Edits to a minibinder against a Natrialbaceae polyketide cyclase family protein

The target is a polyketide cyclase / dehydrase and lipid transport protein from Natrialbaceae.

Target sequence: MREIELSYTVEPPAEQLRERLTPRSILEYADVYEVRACEPTDDGAEATVAIDGSEMTVQFSALEDGYEYRFVDGEMFAERYSRLTVEDGEETRVTATARYTFDSIWSFVLDRLGAKTVRRELELTITNLLEDVKRAEANDPPREE

Starting binder sequence: FLITIPQLRKLYAQAAGLYRMKRAHMAKADESGEDRAEAEAELRILEGIMRVASDYIEAIKAQ

Folding the sequences together gives this model.
């Protein structure tokens, strides 16, 4: 089991970030998945994604301040869990975490090789979210006070 | 004791998944030369793992 955490203090208000966080957008921001389906469920959503034709199911549960999600039914990970949250306060804080395990006969090698790849996925998710919010701000007309 | 074809297929699938993810991330040209070189070395390791699994599967089938 490997665990990765990224946390950033950011300028956009938490509400603007949360507006952009949907199960589909989270997967799109990661920039490696083809989202083939994304259907709502009682407590979140269930998506089907692919990497180069290899499908996985992703089960989302809504949190007060974001989402947690698990990758299931794929052949790549034995376990893969992620969490993405946006906390407001005096500073807006975006936190992304992941836990993952491989269960093949060389799992200890794959676990080590996967760390940088999983970290990069989380980095892209946060970075693309922030860029999308900043782009939307540039396009929104100013609101009167 | 014995390594089975299903076990080798799982190894192949997991290594291939990582390989594809890492290649997709490298296509975003944000990395320095040292970071890119390290990523390329990791890709070669993953390719090697896939090749070993595939070769061993073929050896088992040939008996």
């Amino acid at each position: 089991m490997r665990e990765i955490e990224l946390s950033y203090t950011v300028e956009p208000p938490a509400e603007q970030l949360r507006e952009r966080l949907t199960p589909r957008s989270i997967l799109e921001y990661a920039d490696v998945y083809e989202v083939r389906a994304c259907e709502p469920t009682d407590d979140g959503a269930e998506a089907t994604v692919a990497i180069d034709g290899s499908e996985m199911t992703v089960q989302f549960s809504a949190l007060e301040d974001g989402y947690e999600y698990r990758f299931v039914d794929g052949e790549m990970f034995a376990e893969r869990y992620s969490r993405l949250t946006v906390e407001d306060g005096e500073e807006t804080r975006v936190t992304a975490t992941a836990r993952y395990t491989f269960d093949s006969i060389w799992s200890f090698v794959l676990d080590r090789l996967g760390a940088k790849t999983v970290r990069r996925e989380l980095e892209l998710t946060i970075t693309n979210l922030l860029e999308d919010v900043k782009r939307a701000e540039a396009n929104d007309p100013p609101r009167e006070e | 004791f014995l390594i089975t074809i299903p076990q080798l297929r799982k190894l192949y699938a997991q290594a291939a998944g990582l390989y594809r993810m890492k290649r997709a991330h490298m296509a975003k040209a944000d990395e320095s030369g040292e970071d890119r070189a390290e990523a390329e070395a990791e890709l070669r390791i993953l390719e090697g793992i896939m090749r070993v699994a595939s070769d061993y599967i073929e050896a088992i089938k040939a008996q």

Every structure and binding outcome described here is computed, and none has been measured.

1. Is changing the binder's Ala24 to Met deleterious to binding of the target? No, it is predicted to be about neutral, and the starting design remains the current lead. Ala24, in the first helix, rests against the target's Val32, and methionine does the same. The longer side chain finds no additional partner, which may be why its extra nonpolar surface makes little difference.

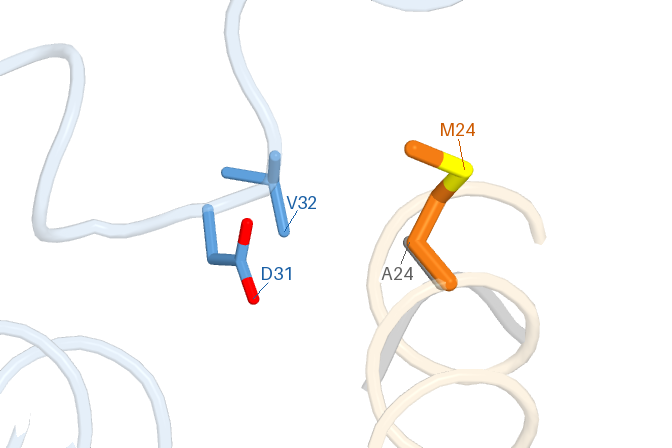
Ala24 to Met beside the target's Asp31 and Val32, with the old side chain in gray, the new one in orange and target residues in blue. Only one of the repeated predictions is pictured each time, with dashes for its possible hydrogen bonds; only those that persist from model to model count as bonds in the text.

2. So if I change the binder's Arg20 to Phe, does binding go down? No, predicted binding holds roughly steady, and the edit is not kept. From the first helix, arginine lies against the target's Ile51 and Asp52, while phenylalanine meets only Asp52. The binder's His25 also loses touch with the target's Val32. Neither those lost contacts nor the positive charge appears essential here.

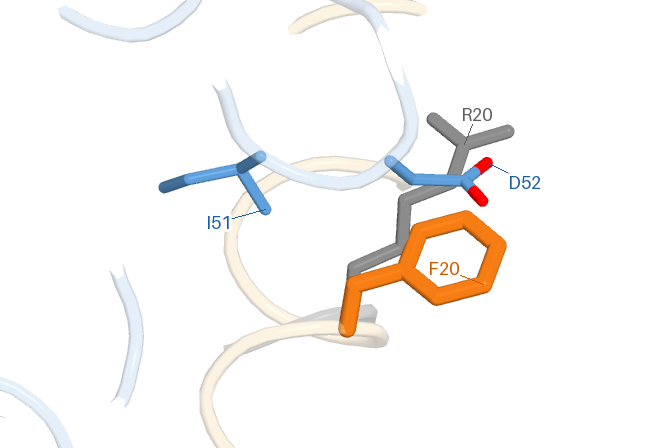
Arg20 to Phe, shown with the target's Ile51 and Asp52.

3. Please excuse the basic question, but what does the binder edit Ala15 to Leu do to affinity? It reduces the predicted affinity, so alanine stays. Ala15, in the first helix, only grazes the target's Leu110. The leucine variant cannot be placed on the target with confidence, so no new contacts are available to explain the result. One possibility is that the site lacks room for a larger side chain.

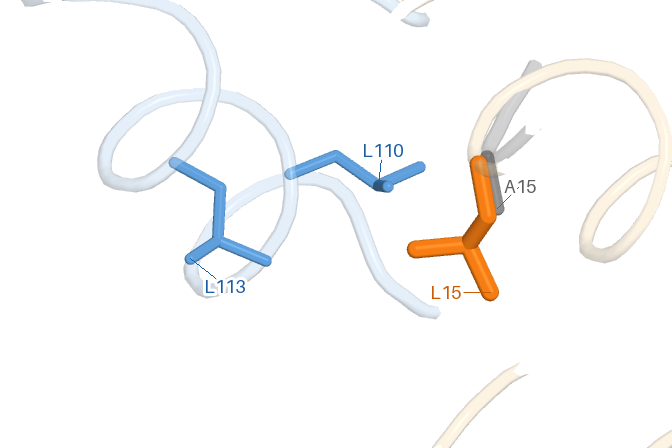
Ala15 to Leu, shown with the target's Leu110 and Leu113.

4. Could you check whether the binder edits Lys10 to Leu and Ala13 to Asn give the target a stronger partner than the current lead? No, the predicted partner is about equivalent, and neither of these first-helix edits is kept. Leu10 still lies against the target's Asp103 and Ser104 but, being uncharged, loses lysine's salt bridge to Asp103. Asn13 settles against the target's Glu75, which alanine hardly reaches. The loss and gain may cancel, or both may be minor.

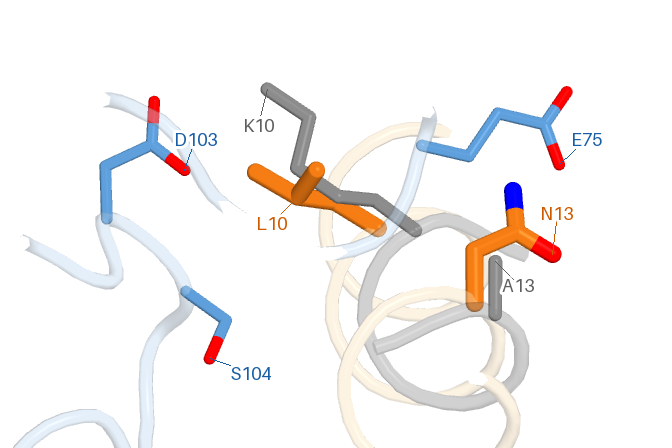
Lys10 to Leu and Ala13 to Asn, with the target's Glu75, Asp103 and Ser104.

5. Would a binder carrying His25 to Val outcompete the current lead for the target? Yes, plausibly it would, by a large predicted margin, and it becomes the current lead. Histidine, in the first helix, touches the target's Val32, Thr117, Arg120 and Glu121, while valine keeps only Thr117 and Arg120. Nearby, the binder's Met21 reaches the target's Phe77, its Lys22 hydrogen bonds to the backbone of the target's Leu113, and its Lys28 meets the target's Leu124, although its Leu18 leaves the target's Leu110 and Thr117. A compact, nonpolar side chain may let this helix seat better than a polar ring does.

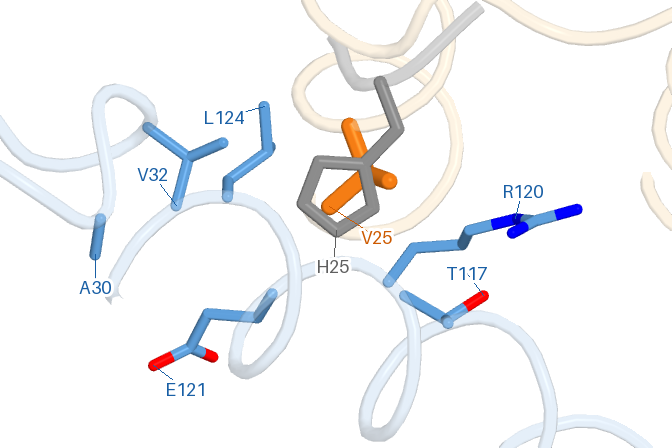
His25 to Val, with the target's Val32, Thr117, Arg120, Glu121 and Leu124.

6. Is changing the binder's Ile3 to Tyr deleterious to binding? No, it is predicted to be advantageous, and Tyr3 joins Val25 in the current lead. This residue sits in the loop before the first helix, where isoleucine leans on the target's Ile105. Tyrosine preserves that contact and adds a hydrogen bond to the target's Trp106. The gain probably comes from pairing a ring that can pack with a hydroxyl that isoleucine lacks.

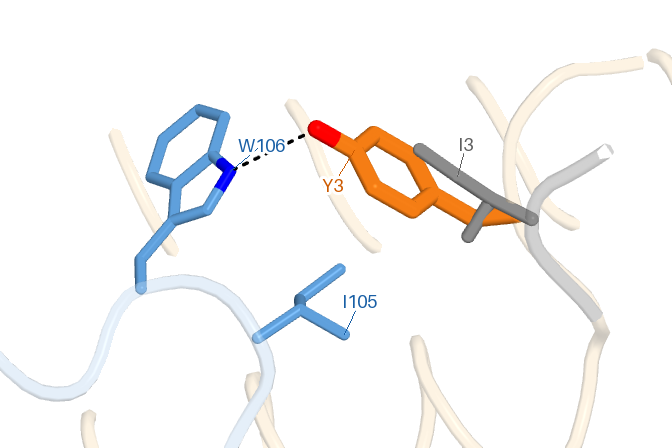
Ile3 to Tyr, shown with the target's Ile105 and Trp106.

7. So if I introduce Arg20 to Gln and Lys22 to Met into the binder, does binding go down? Yes, predicted binding drops, and both edits are set aside. Gln20 stays against the target's Asp52 but lacks the hydrogen bond that arginine makes to the target's Ser54 in the current lead. Met22, also in the first helix, gives up lysine's hydrogen bonds to the target's Thr117 and Leu113 backbone, and merely brushes those residues. Farther off, the salt bridge between the binder's Lys10 and the target's Asp103 disappears. Lost polar contacts are a likely cause, but the edits cannot be judged separately.

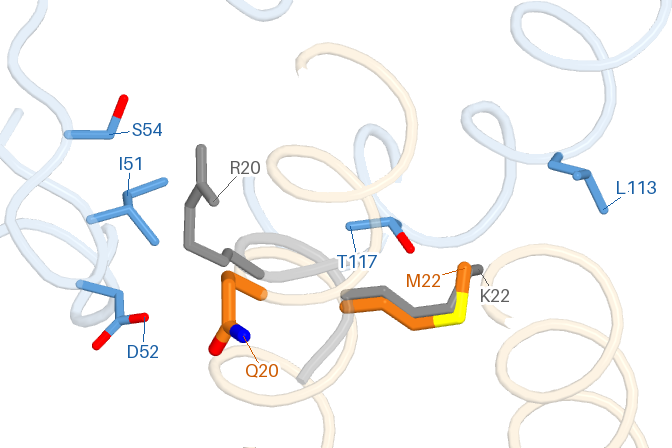
Arg20 to Gln and Lys22 to Met, with the target's Ile51, Asp52, Ser54, Leu113 and Thr117.

8. Forgive a simple question, but what does the binder edit Lys22 to Phe do to affinity? It lowers the computed affinity, so lysine stays. The ring rests on the target's Thr117 but cannot replace lysine's hydrogen bonds to that residue and to the backbone of the target's Leu113. The binder's Val25 also loses contact with Thr117, and the binder's Asp35 loses a salt bridge to the target's Arg120. As with methionine, this suggests that nonpolar bulk is a poor substitute for a hydrogen bond donor here.

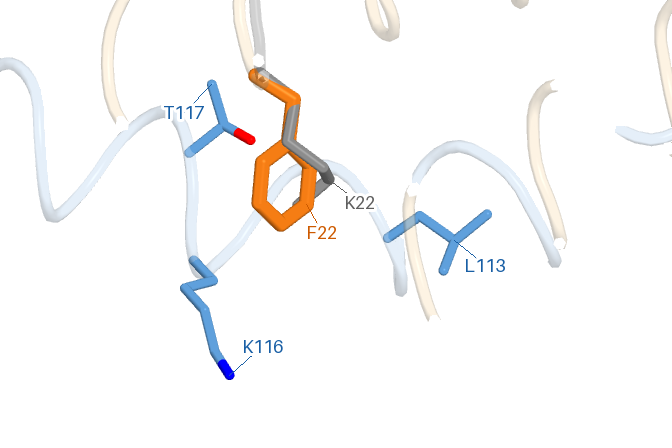
Lys22 to Phe, shown with the target's Leu113, Lys116 and Thr117.

9. If you have time, could you check whether the binder edit Glu31 to Ile gives the target a stronger partner? No, it is modelled as a roughly equal one, and the current lead stands. Glu31, in the loop between the helices, forms a salt bridge with the target's Arg120. Isoleucine lies against that arginine instead, and the binder's Met21 gains contact with the target's Val118. The added packing may make up for the lost charge pair.

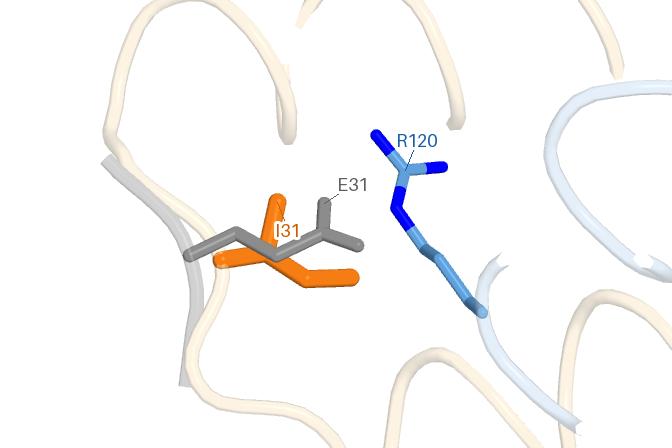
Glu31 to Ile, shown with the target's Arg120.

10. Would a binder with Leu11 to Tyr outcompete the current lead? No, it is predicted to lose, and leucine is retained. From the first helix, Leu11 nestles against the target's loop at Ser104, Ile105 and Trp106. Tyrosine keeps these and adds Asp103, but the surrounding contacts shift. Despite some gains, the binder's Gln7 leaves the target's Ile105, its Lys10 leaves the target's Ser104, and its Gln14 loses a hydrogen bond to the backbone of the target's Met76. The larger ring may disturb the fit of its neighbors.

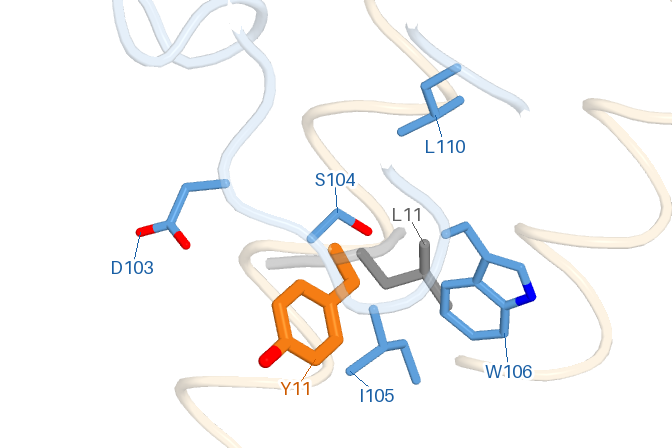
Leu11 to Tyr, with the target's Asp103, Ser104, Ile105, Trp106 and Leu110.

11. Is changing the binder's Met21 to Val deleterious to binding? Yes, it is predicted to be deleterious, and the edit is dropped. Methionine extends from the first helix to the target's Ile51, Met76, Phe77, Thr117 and Glu121. Of these, valine reaches only Ile51 and Phe77, and the binder's Lys10 and Leu11 also come away from the target's Ser104. Both side chains are nonpolar, so valine's likely shortcoming is that it is too short to fill the pocket.

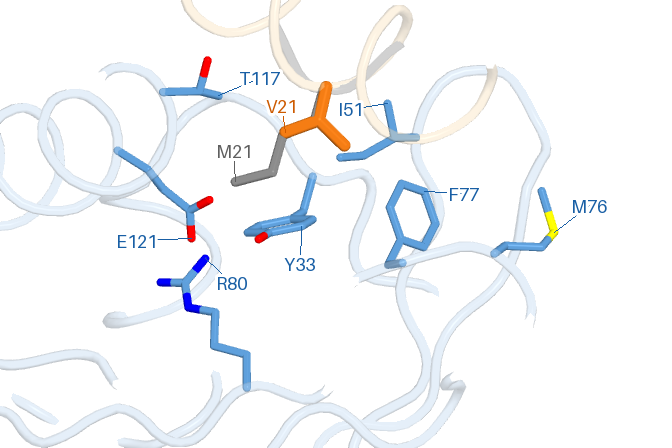
Met21 to Val, with the target's Ile51, Met76, Phe77, Thr117 and Glu121.

12. So if I make Glu31 to Met and Glu42 to Ala in the binder, does binding go down? No, it stays about level in the prediction, and the pair is not adopted. Met31 trades the salt bridge with the target's Arg120 for packing against it. In the second helix, Ala42 scarcely reaches the target's Leu113, on which glutamate rests. Meanwhile the binder's Leu18 and Met21 pick up the target's Leu110 and Val118, respectively. Neither glutamate seems indispensable, though opposing effects could be hidden.

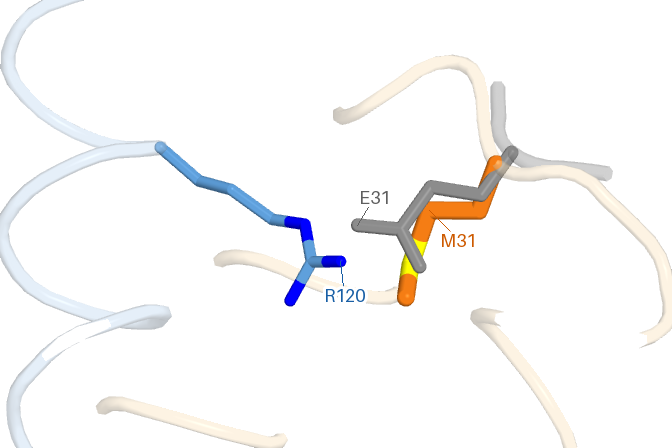
Glu31 to Met, shown with the target's Arg120.

13. Pardon my asking, but what do the binder edits Leu18 to Tyr and Met21 to Val do to affinity? They reduce the predicted affinity sharply, and neither is kept. In the current lead, Leu18 in the first helix fits against the target's Phe102, Leu113 and Gly114, while Met21 occupies its pocket a turn along. The variant has no reliable bound arrangement, so its contacts are unknown. Val21 is already unfavorable alone, and the larger decline suggests that Tyr18 adds trouble, perhaps by crowding the target's helix.

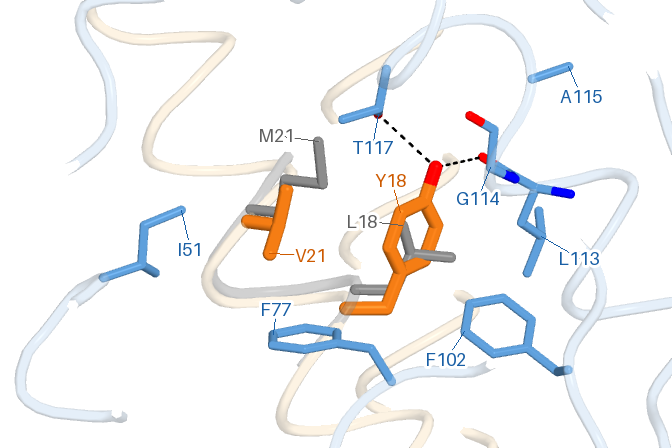
Leu18 to Tyr and Met21 to Val, with the target's Ile51, Phe77, Phe102, Leu113, Gly114 and Thr117.

14. Could you check for me whether the binder edits Met21 to Tyr and Glu31 to Met give the target a stronger partner? Yes, a stronger partner is predicted, and both edits enter the current lead. Tyr21 retains methionine's contacts, adds the target's Val118, and hydrogen bonds to the target's Arg80 and Glu121. A ring tipped with a hydroxyl plausibly suits this nonpolar pocket with its charged neighbors. Met31 again replaces the salt bridge to the target's Arg120 with packing. The earlier neutral results involving position 31 point toward tyrosine, but it is not tested alone, so the gain belongs to the pair.

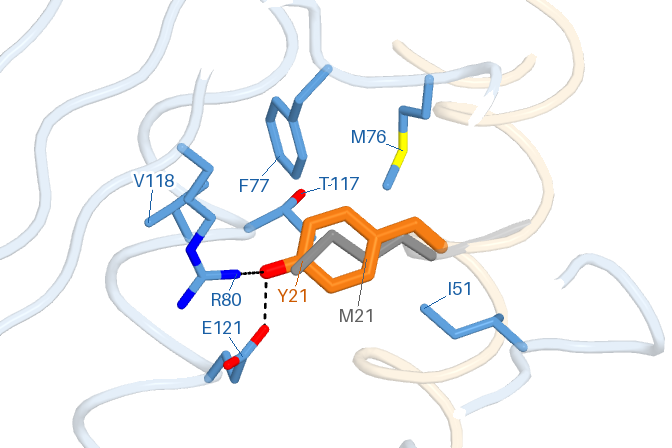
Met21 to Tyr, with the target's Ile51, Met76, Phe77, Arg80, Thr117, Val118 and Glu121.

15. Would a binder carrying Val25 to Glu outcompete the current lead? No, it would be expected to lose, so valine stays. Both side chains touch the target's Val32, Thr117 and Arg120, and glutamate even adds a hydrogen bond to the backbone of the target's Glu121. Among more distant shifts, the binder's Lys10 loses its salt bridge with the target's Asp103. Confining a negative charge near the acidic Glu121 may cost more than the new bond returns.

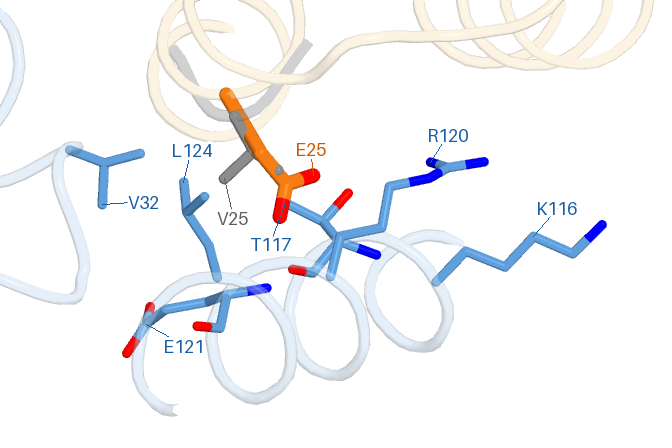
Val25 to Glu, with the target's Val32, Thr117, Arg120 and Glu121.

16. Is changing the binder's Lys28 to Arg deleterious to binding? No, its computed effect is about neutral, and lysine remains. At the end of the first helix, either residue lies against the target's Asp31 and Leu124 and hydrogen bonds to the backbone of that aspartate. Arginine does not reproduce lysine's salt bridge to Asp31, which suggests that the shared contacts are enough without it.

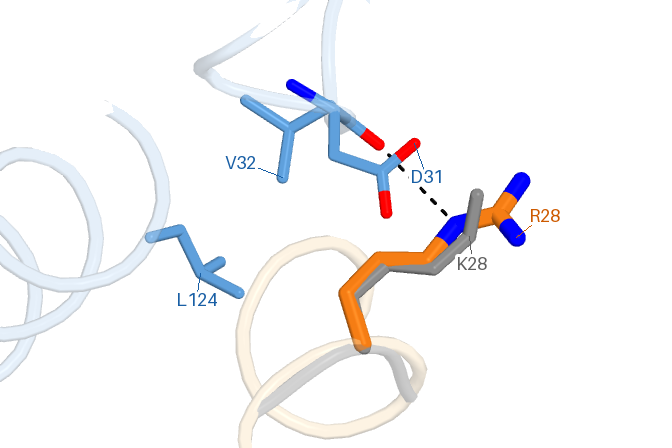
Lys28 to Arg, shown with the target's Asp31, Val32 and Leu124.

17. So if I change the binder's Ala29 to Ser, does binding go down? No, modelled binding is about the same, and the current lead is unchanged. In the loop between the helices, alanine and serine alike only skim the target's Arg120 and Leu124. The added hydroxyl makes no hydrogen bond to the target, which probably explains why it matters so little.

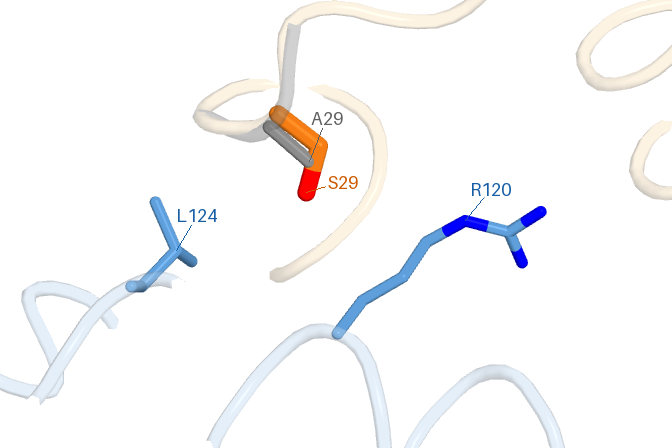
Ala29 to Ser, shown with the target's Arg120 and Leu124.

18. Please excuse the basic question, but what does the binder edit Val25 to His do to affinity? It reduces the predicted affinity, and valine is kept. The restored histidine touches the target's Val32 and Thr117, as valine does, but meets Glu121 in place of Arg120. As with glutamate at this position, the binder's Lys10 loses its salt bridge to the target's Asp103, and its Leu11 leaves the target's Ser104. Larger polar side chains here may alter how the whole helix sits.

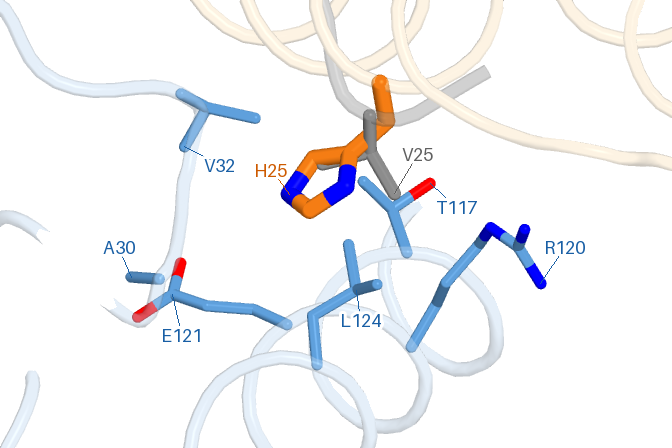
Val25 to His, with the target's Val32, Thr117, Arg120 and Glu121.

The best design overall comes from trial 14 and is predicted to bind far better than the start. It carries Ile3 to Tyr, Met21 to Tyr, His25 to Val and Glu31 to Met, and its interface is modelled with confidence.

Final binder sequence: FLYTIPQLRKLYAQAAGLYRYKRAVMAKADMSGEDRAEAEAELRILEGIMRVASDYIEAIKAQ

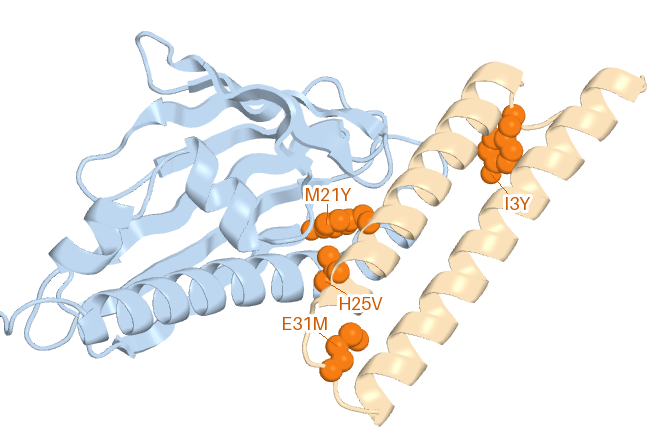
The whole final complex, with the target in pale blue, the binder in pale orange and the side chains that differ from the start as orange spheres.

For this target, the predictions favor an interface carried mainly by the binder's first helix. They prefer a compact, nonpolar valine at 25, a hydrogen-bonding lysine at 22, leucines at 11 and 18, and a side chain at 21 long enough to fill the pocket by the target's Phe77, with tyrosine doing best alongside the binder's Met31. In the opening loop they favor Tyr3, which both packs and hydrogen bonds. The binder's Gln14 hydrogen bonds to the target's loops, and its second helix contacts the target's Trp106, Leu113 and Lys116, though these features are largely untested.

Binder positions 10, 13, 24, 28, 29, 31 and 42 tolerate the edits tried, some only tested in pairs, and 20 accepts phenylalanine. The predictions argue against extra bulk at 11 or 15, and probably at 18, as well as a short side chain at 21, a nonpolar one at 22, and a larger polar or acidic one at 25.